Side-chain replacements in a nanobody directed against ribosomal protein bS6

The target was small ribosomal subunit protein bS6 from Candidatus Coatesbacteria.

Target sequence: MRDYETTVVLSPELEADRLEAKLDGLRQLFGEGVEIKDQGVQKLAYPINHHTQARYLMVFHKNEPERIADIEAKLRLDESVIRFLTCRGE

Starting nanobody, numbered sequentially along the chain: DVQLVESGGGLVQPGGSLRLSCAASESIFSFFLMAWYRQGPGEQRELVAVISLRGRTEYADSVKGRFTISRDNAKNMVYLLMSNLRPEDTAVYYCNRGFFEPWGQGTQVTVSS

All structures and binding effects described here were computed, and none was measured.

1. The mutant combining F31H, L53Y and G98F was predicted to be affinity-reducing. In CDR1, H31 kept the backbone hydrogen bond to target Q39 and added packing against K37 and M58. In CDR2, Y53 reached target M58, while in CDR3, F98 covered target T7, V9 and L85. However, binder F99 lost target V9, and framework W103 lost its hydrogen bond to target A45. The added bulk may have displaced these neighbours, and the starting design was retained.

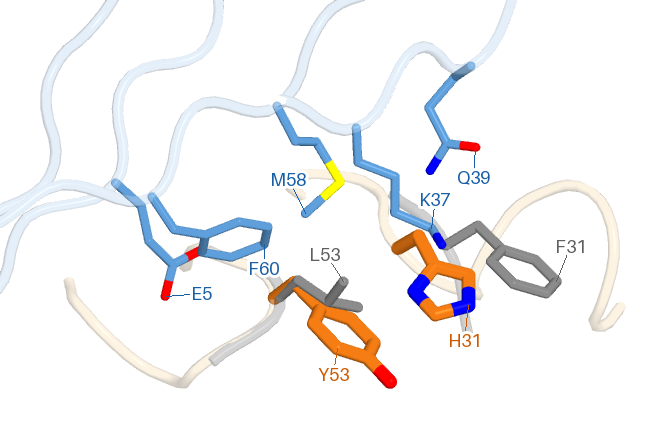
F31H and L53Y near target E5, K37, Q39, M58 and F60, with old side chains gray, new ones orange and target residues blue. Here and below, any dashes link polar atoms that lie close in one sampled model; the discussion ignores those that don't recur across predictions.

2. Once F100L was made in CDR3, the modelled binder gripped the target more loosely than the best design so far. The phenylalanine had lain against target V9, Q42, L44, A54 and Y56, whereas leucine missed V9 and A54. The smaller side chain probably underfilled this largely nonpolar patch.

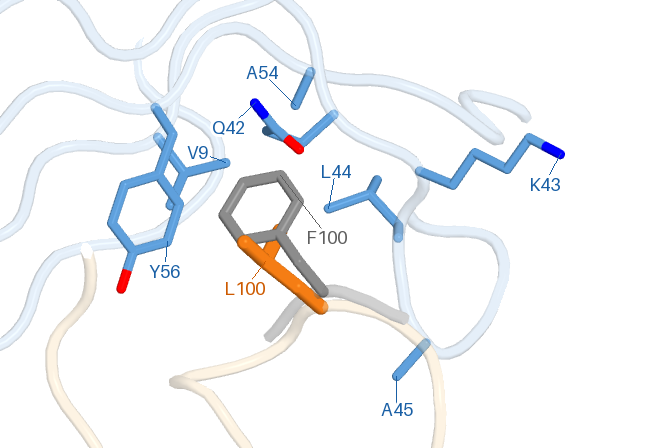
F100L with target V9, Q42, L44, A54 and Y56.

3. With R56E in CDR2, predicted affinity fell. Arginine had formed a salt bridge and a hydrogen bond with target D3 and packed against Y4 and C87. Glutamate touched only target C87, R88 and G89, plausibly because a negative charge was unwelcome near D3 and E5.

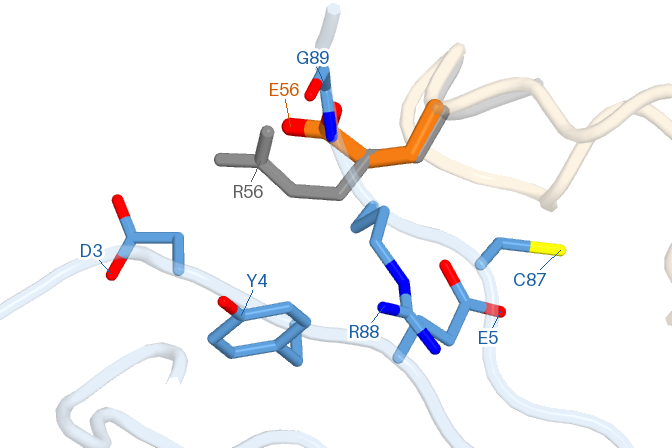
R56E with target D3, Y4, E5, C87, R88 and G89.

4. Carrying L53Y alone, the binder was predicted to be impaired in binding. The backbone hydrogen bond from this position to target E5 disappeared, as did that between binder T57 and target G89. The ring may have unsettled CDR2, although the E5 bond had survived the same replacement in mutant 1.

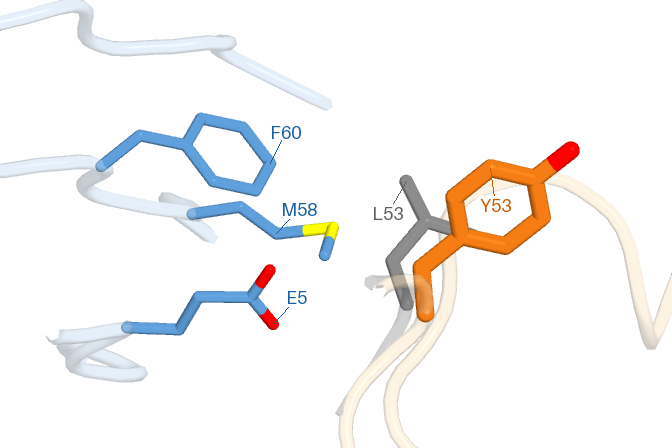
L53Y with target E5, M58 and F60.

5. With R54W introduced into CDR2, computed affinity fell sharply. Arginine had packed against target E5 and F60 and formed a salt bridge with E35. No reliable binding arrangement emerged for the mutant, so a poor match between the bulky, uncharged indole and these acidic surroundings could only be inferred.

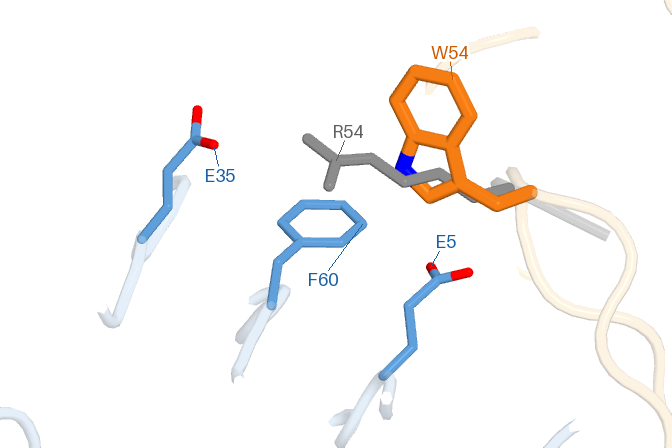
R54W with target E5, E35 and F60.

6. The S52Y mutant was classified by prediction as strongly affinity-reducing. This CDR2 serine had hydrogen-bonded to target E5 while nestling against E5 and C87. The mutant could not be placed on the target with confidence, perhaps because the site had no room for a ring.

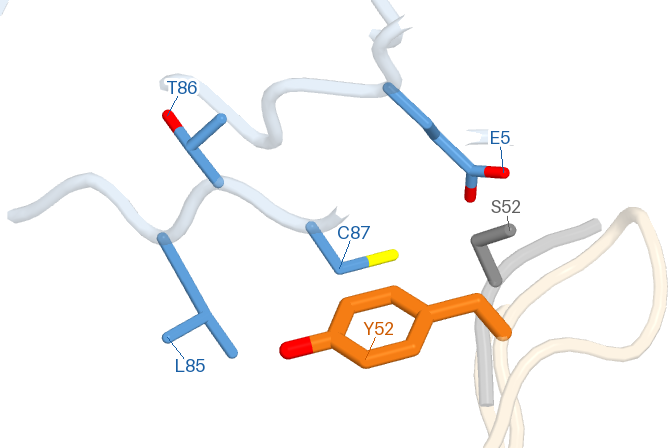
S52Y with target E5, L85, T86 and C87.

7. Once R56F was made, the binder was predicted to grip the target far more tightly. Phenylalanine gave up the salt bridge to target D3 but spread across D3, Y4, E5, C87, R88 and G89. Binder R54 exchanged its salt bridge to target E35 for one to E5 and gained a hydrogen bond to the Y4 backbone. A flat ring spanning both target strands apparently outweighed the polar contacts lost, including that between binder E58 and target R88. This mutant became the best design so far.

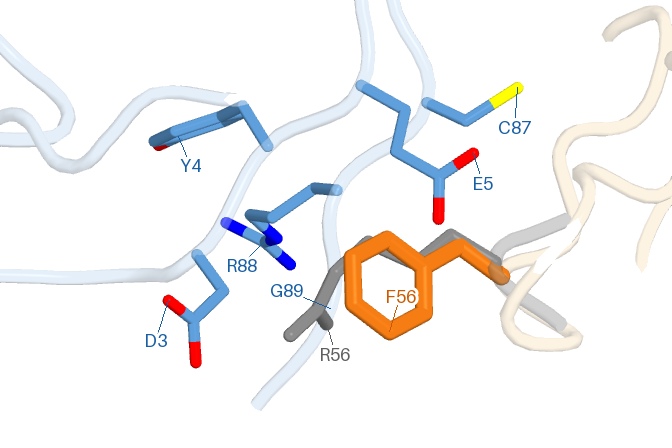
R56F with target D3, Y4, E5, C87, R88 and G89.

8. When the binder carried F56W and R97V, its expected affinity dropped steeply. The replacements enlarged the CDR2 ring and removed the CDR3 arginine that had hydrogen-bonded to target Q42. No dependable model of the complex resulted, and either change could have been responsible.

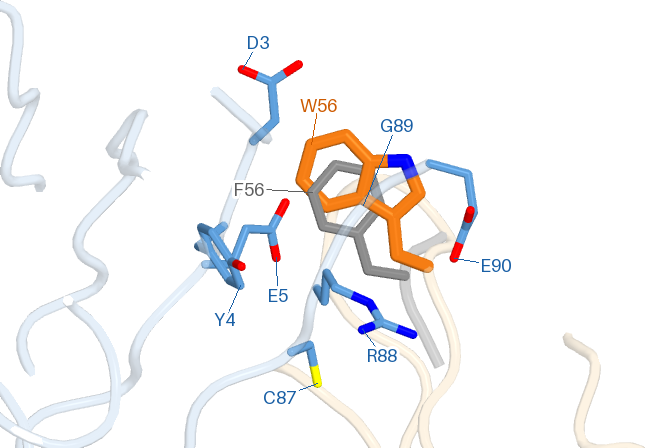
F56W with target D3, Y4, E5, C87, R88 and G89.

9. Carrying F99Q in CDR3, the binder was greatly impaired in predicted binding relative to the best design so far. Glutamine kept the backbone hydrogen bond to target A45 and added hydrogen bonds to Y46 and R83, but lost the ring's packing on T7, V9, R83 and L85. Binder W103 also lost contacts with target A45 and Y46. The new polar bonds seemed a poor exchange for covering nonpolar surface.

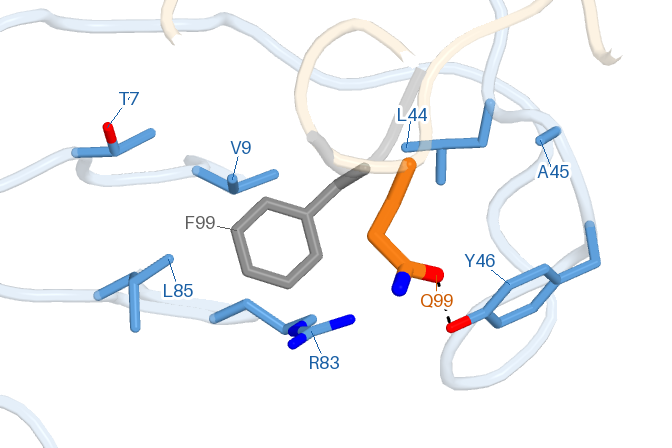
F99Q with target T7, V9, A45, Y46, R83 and L85.

10. With L33F and G98L introduced, modelled affinity rose. In CDR1, L33 had offered only a backbone hydrogen bond to target Y56; phenylalanine kept it and packed against E5, T6, T7, M58 and C87. L98 reached target L85, where glycine had made no lasting contact, although binder F99 relinquished target T7 and L85. Fuller coverage of the target's sheet probably helped, but the two contributions were not separated. Both replacements were carried forward.

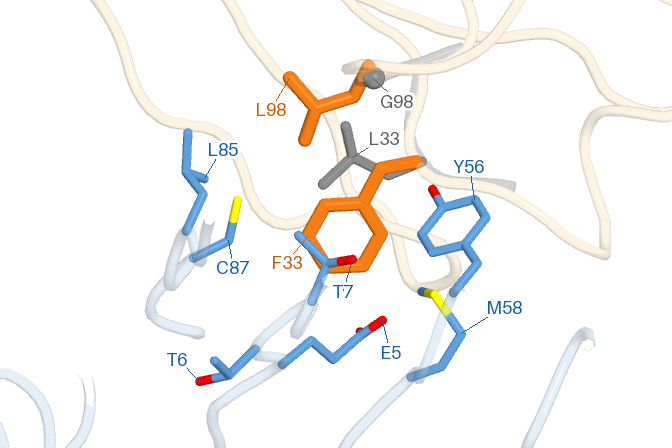
L33F and G98L with target E5, T6, T7, Y56, M58, L85 and C87.

11. The mutant with F33Y and L53R was computed to be strongly affinity-reducing. Y33 hydrogen-bonded to target E5 but retained only M58 among its packing partners. R53 made no persistent contact, whereas leucine had by then packed on target M58 and F60 besides bonding to E5 through its backbone. Added polarity at either position may have disrupted the close fit.

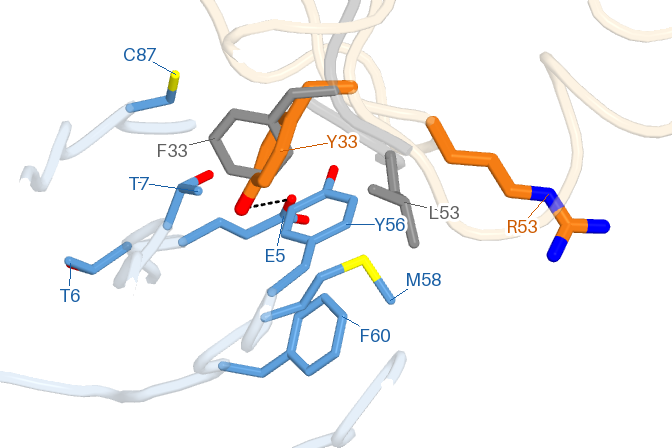
F33Y and L53R with target E5, T7, M58, F60 and C87.

12. Once F33L and S52Q were made, the predicted grip was far looser than that of the best design so far, and no trustworthy complex was obtained. Leucine at binder position 33 had been compatible with a well-defined interface earlier. Suspicion therefore fell more on the longer glutamine, which may have crowded target E5 and C87.

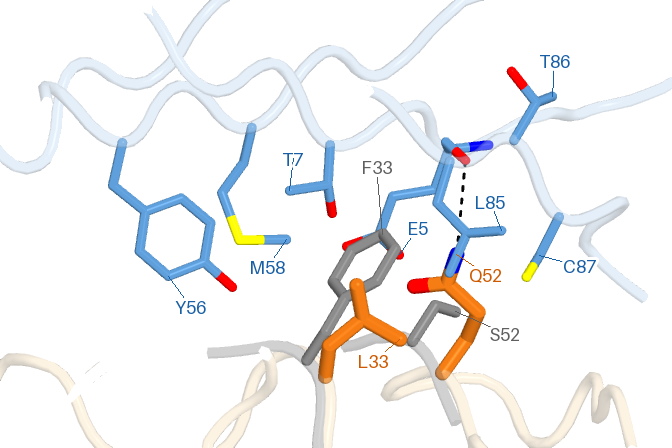
F33L and S52Q with target E5, T7, M58 and C87.

13. When the binder carried F32Y, L53I and L98I, its expected affinity held about steady. In CDR1, Y32 still packed against target Q39 and Y56, and its contact with Q42 became a hydrogen bond. I53 reproduced the contacts of leucine, whereas I98 lost target L85. Small gains and losses may have cancelled, and the replacements were not adopted.

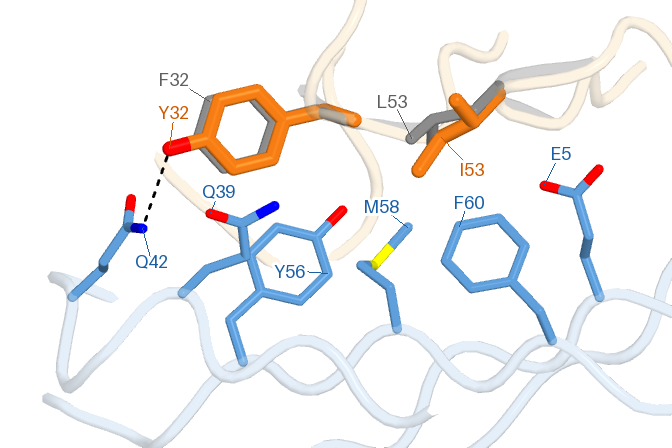
F32Y and L53I with target E5, Q39, Q42, Y56, M58 and F60.

14. Carrying F32T, V50F and F100Y, the binder was impaired in computed binding. T32 hydrogen-bonded to target Y56 but no longer reached Q39 or Q42. In CDR2, F50 touched only target L85 and C87, as valine had, and Y100 lost target A54. Reduced packing offered a plausible explanation, though no single replacement could be blamed.

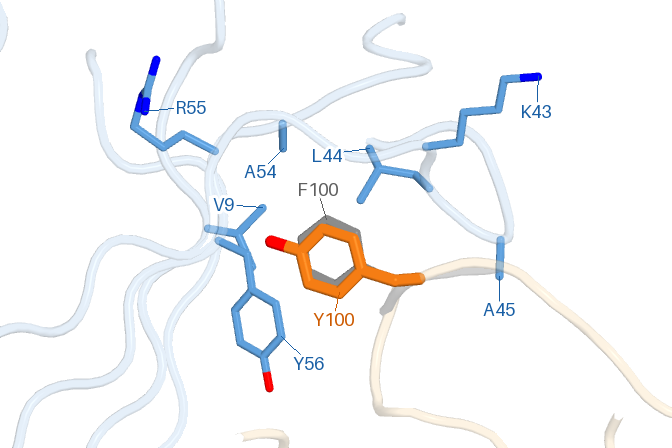
F100Y with target V9, L44, A54 and Y56.

15. With S52G, N96S and R97G introduced, predicted affinity fell markedly. G52 lost the hydrogen bond to target E5 and the packing on C87, while G97 lost the hydrogen bond to target Q42. Binder N96 in CDR3 had only grazed target A45. The glycines were thus the likelier causes, since they removed polar contacts and may have loosened their loops.

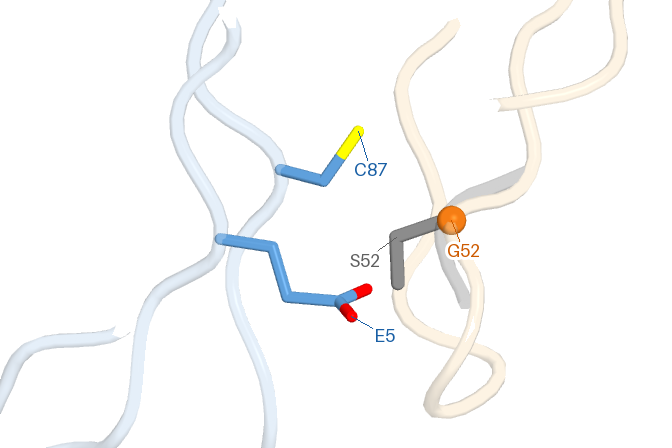
S52G with target E5 and C87.

16. The mutant combining F32L, F56W and N96Q was predicted to be strongly affinity-reducing. L32 left target Q39, Q42 and Y56 for M58, and W56 kept only target C87 and R88. Q96, like asparagine, scarcely met the target. Together with mutant 8, this suggested that tryptophan was too large to lie as phenylalanine did, although it was never tested alone.

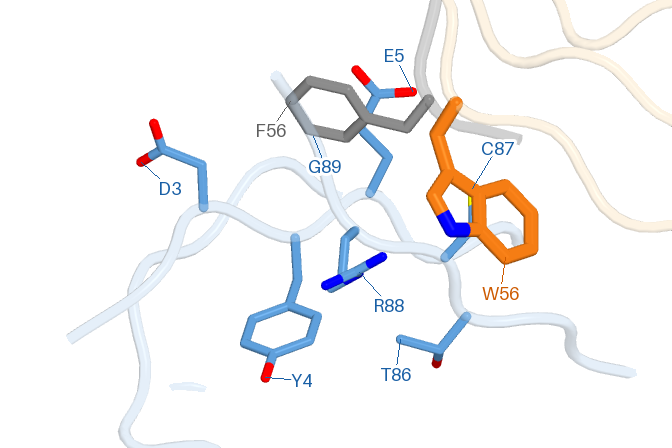
F56W with target D3, Y4, E5, C87, R88 and G89.

17. Once F31D, F32Y and E58K were made, the modelled binder gripped the target more tightly than the best design so far. D31 kept the backbone hydrogen bond to target Q39 and added a salt bridge to K37, and Y32 again hydrogen-bonded to target Q42. In CDR2, K58 packed against target L85, whereas glutamate had touched C87. The new charge pair may have helped, but its effect was not isolated. All three replacements were kept.

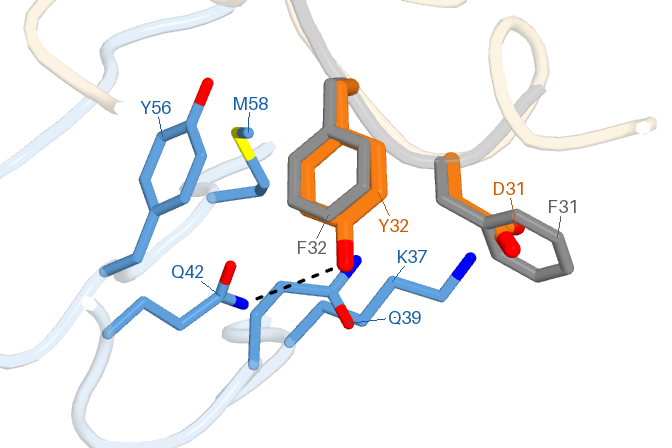
F31D and F32Y with target K37, Q39, Q42, Y56 and M58.

Mutant 17 was the best design overall, carrying F31D, F32Y, L33F, R56F, E58K and G98L. Its interface was modelled with confidence, and it was predicted to bind far better than the starting nanobody.

Final sequence: DVQLVESGGGLVQPGGSLRLSCAASESIFSDYFMAWYRQGPGEQRELVAVISLRGFTKYADSVKGRFTISRDNAKNMVYLLMSNLRPEDTAVYYCNRLFFEPWGQGTQVTVSS

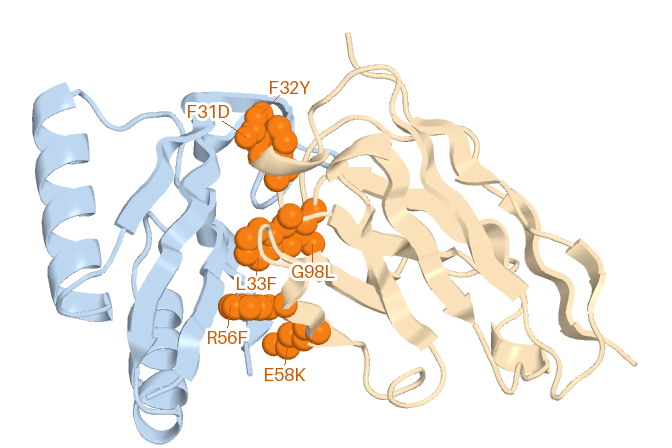
The whole final complex, with the target pale blue, the binder pale orange and side chains differing from the start shown as orange spheres.

Overall, the predictions favored close-fitting rings on the target's sheet, supported by selected polar contacts. The clearest preferences were for phenylalanine at binder position 56, across target D3 to E5 and C87 to G89, and at positions 99 and 100, over target V9, L44 and L85. Around target E5, they favored a small hydrogen-bonding serine at binder position 52, leucine or isoleucine at 53 and arginine at 54. Binder F33 and L98 for packing, and D31, Y32 and K58 alongside them, were supported only in combination. The favored design also kept binder R97 bonded to target Q42, and E101 and W103 bonded to the backbone of target K43 and A45.

The predictions disfavored bulky rings at binder positions 52 to 54, a negative charge at 56, glutamine at 99 and a smaller side chain at 100. Less certainly, they argued against tryptophan at 56, added polarity at 33 or 53, and loss of the ring at 32 or the arginine at 97.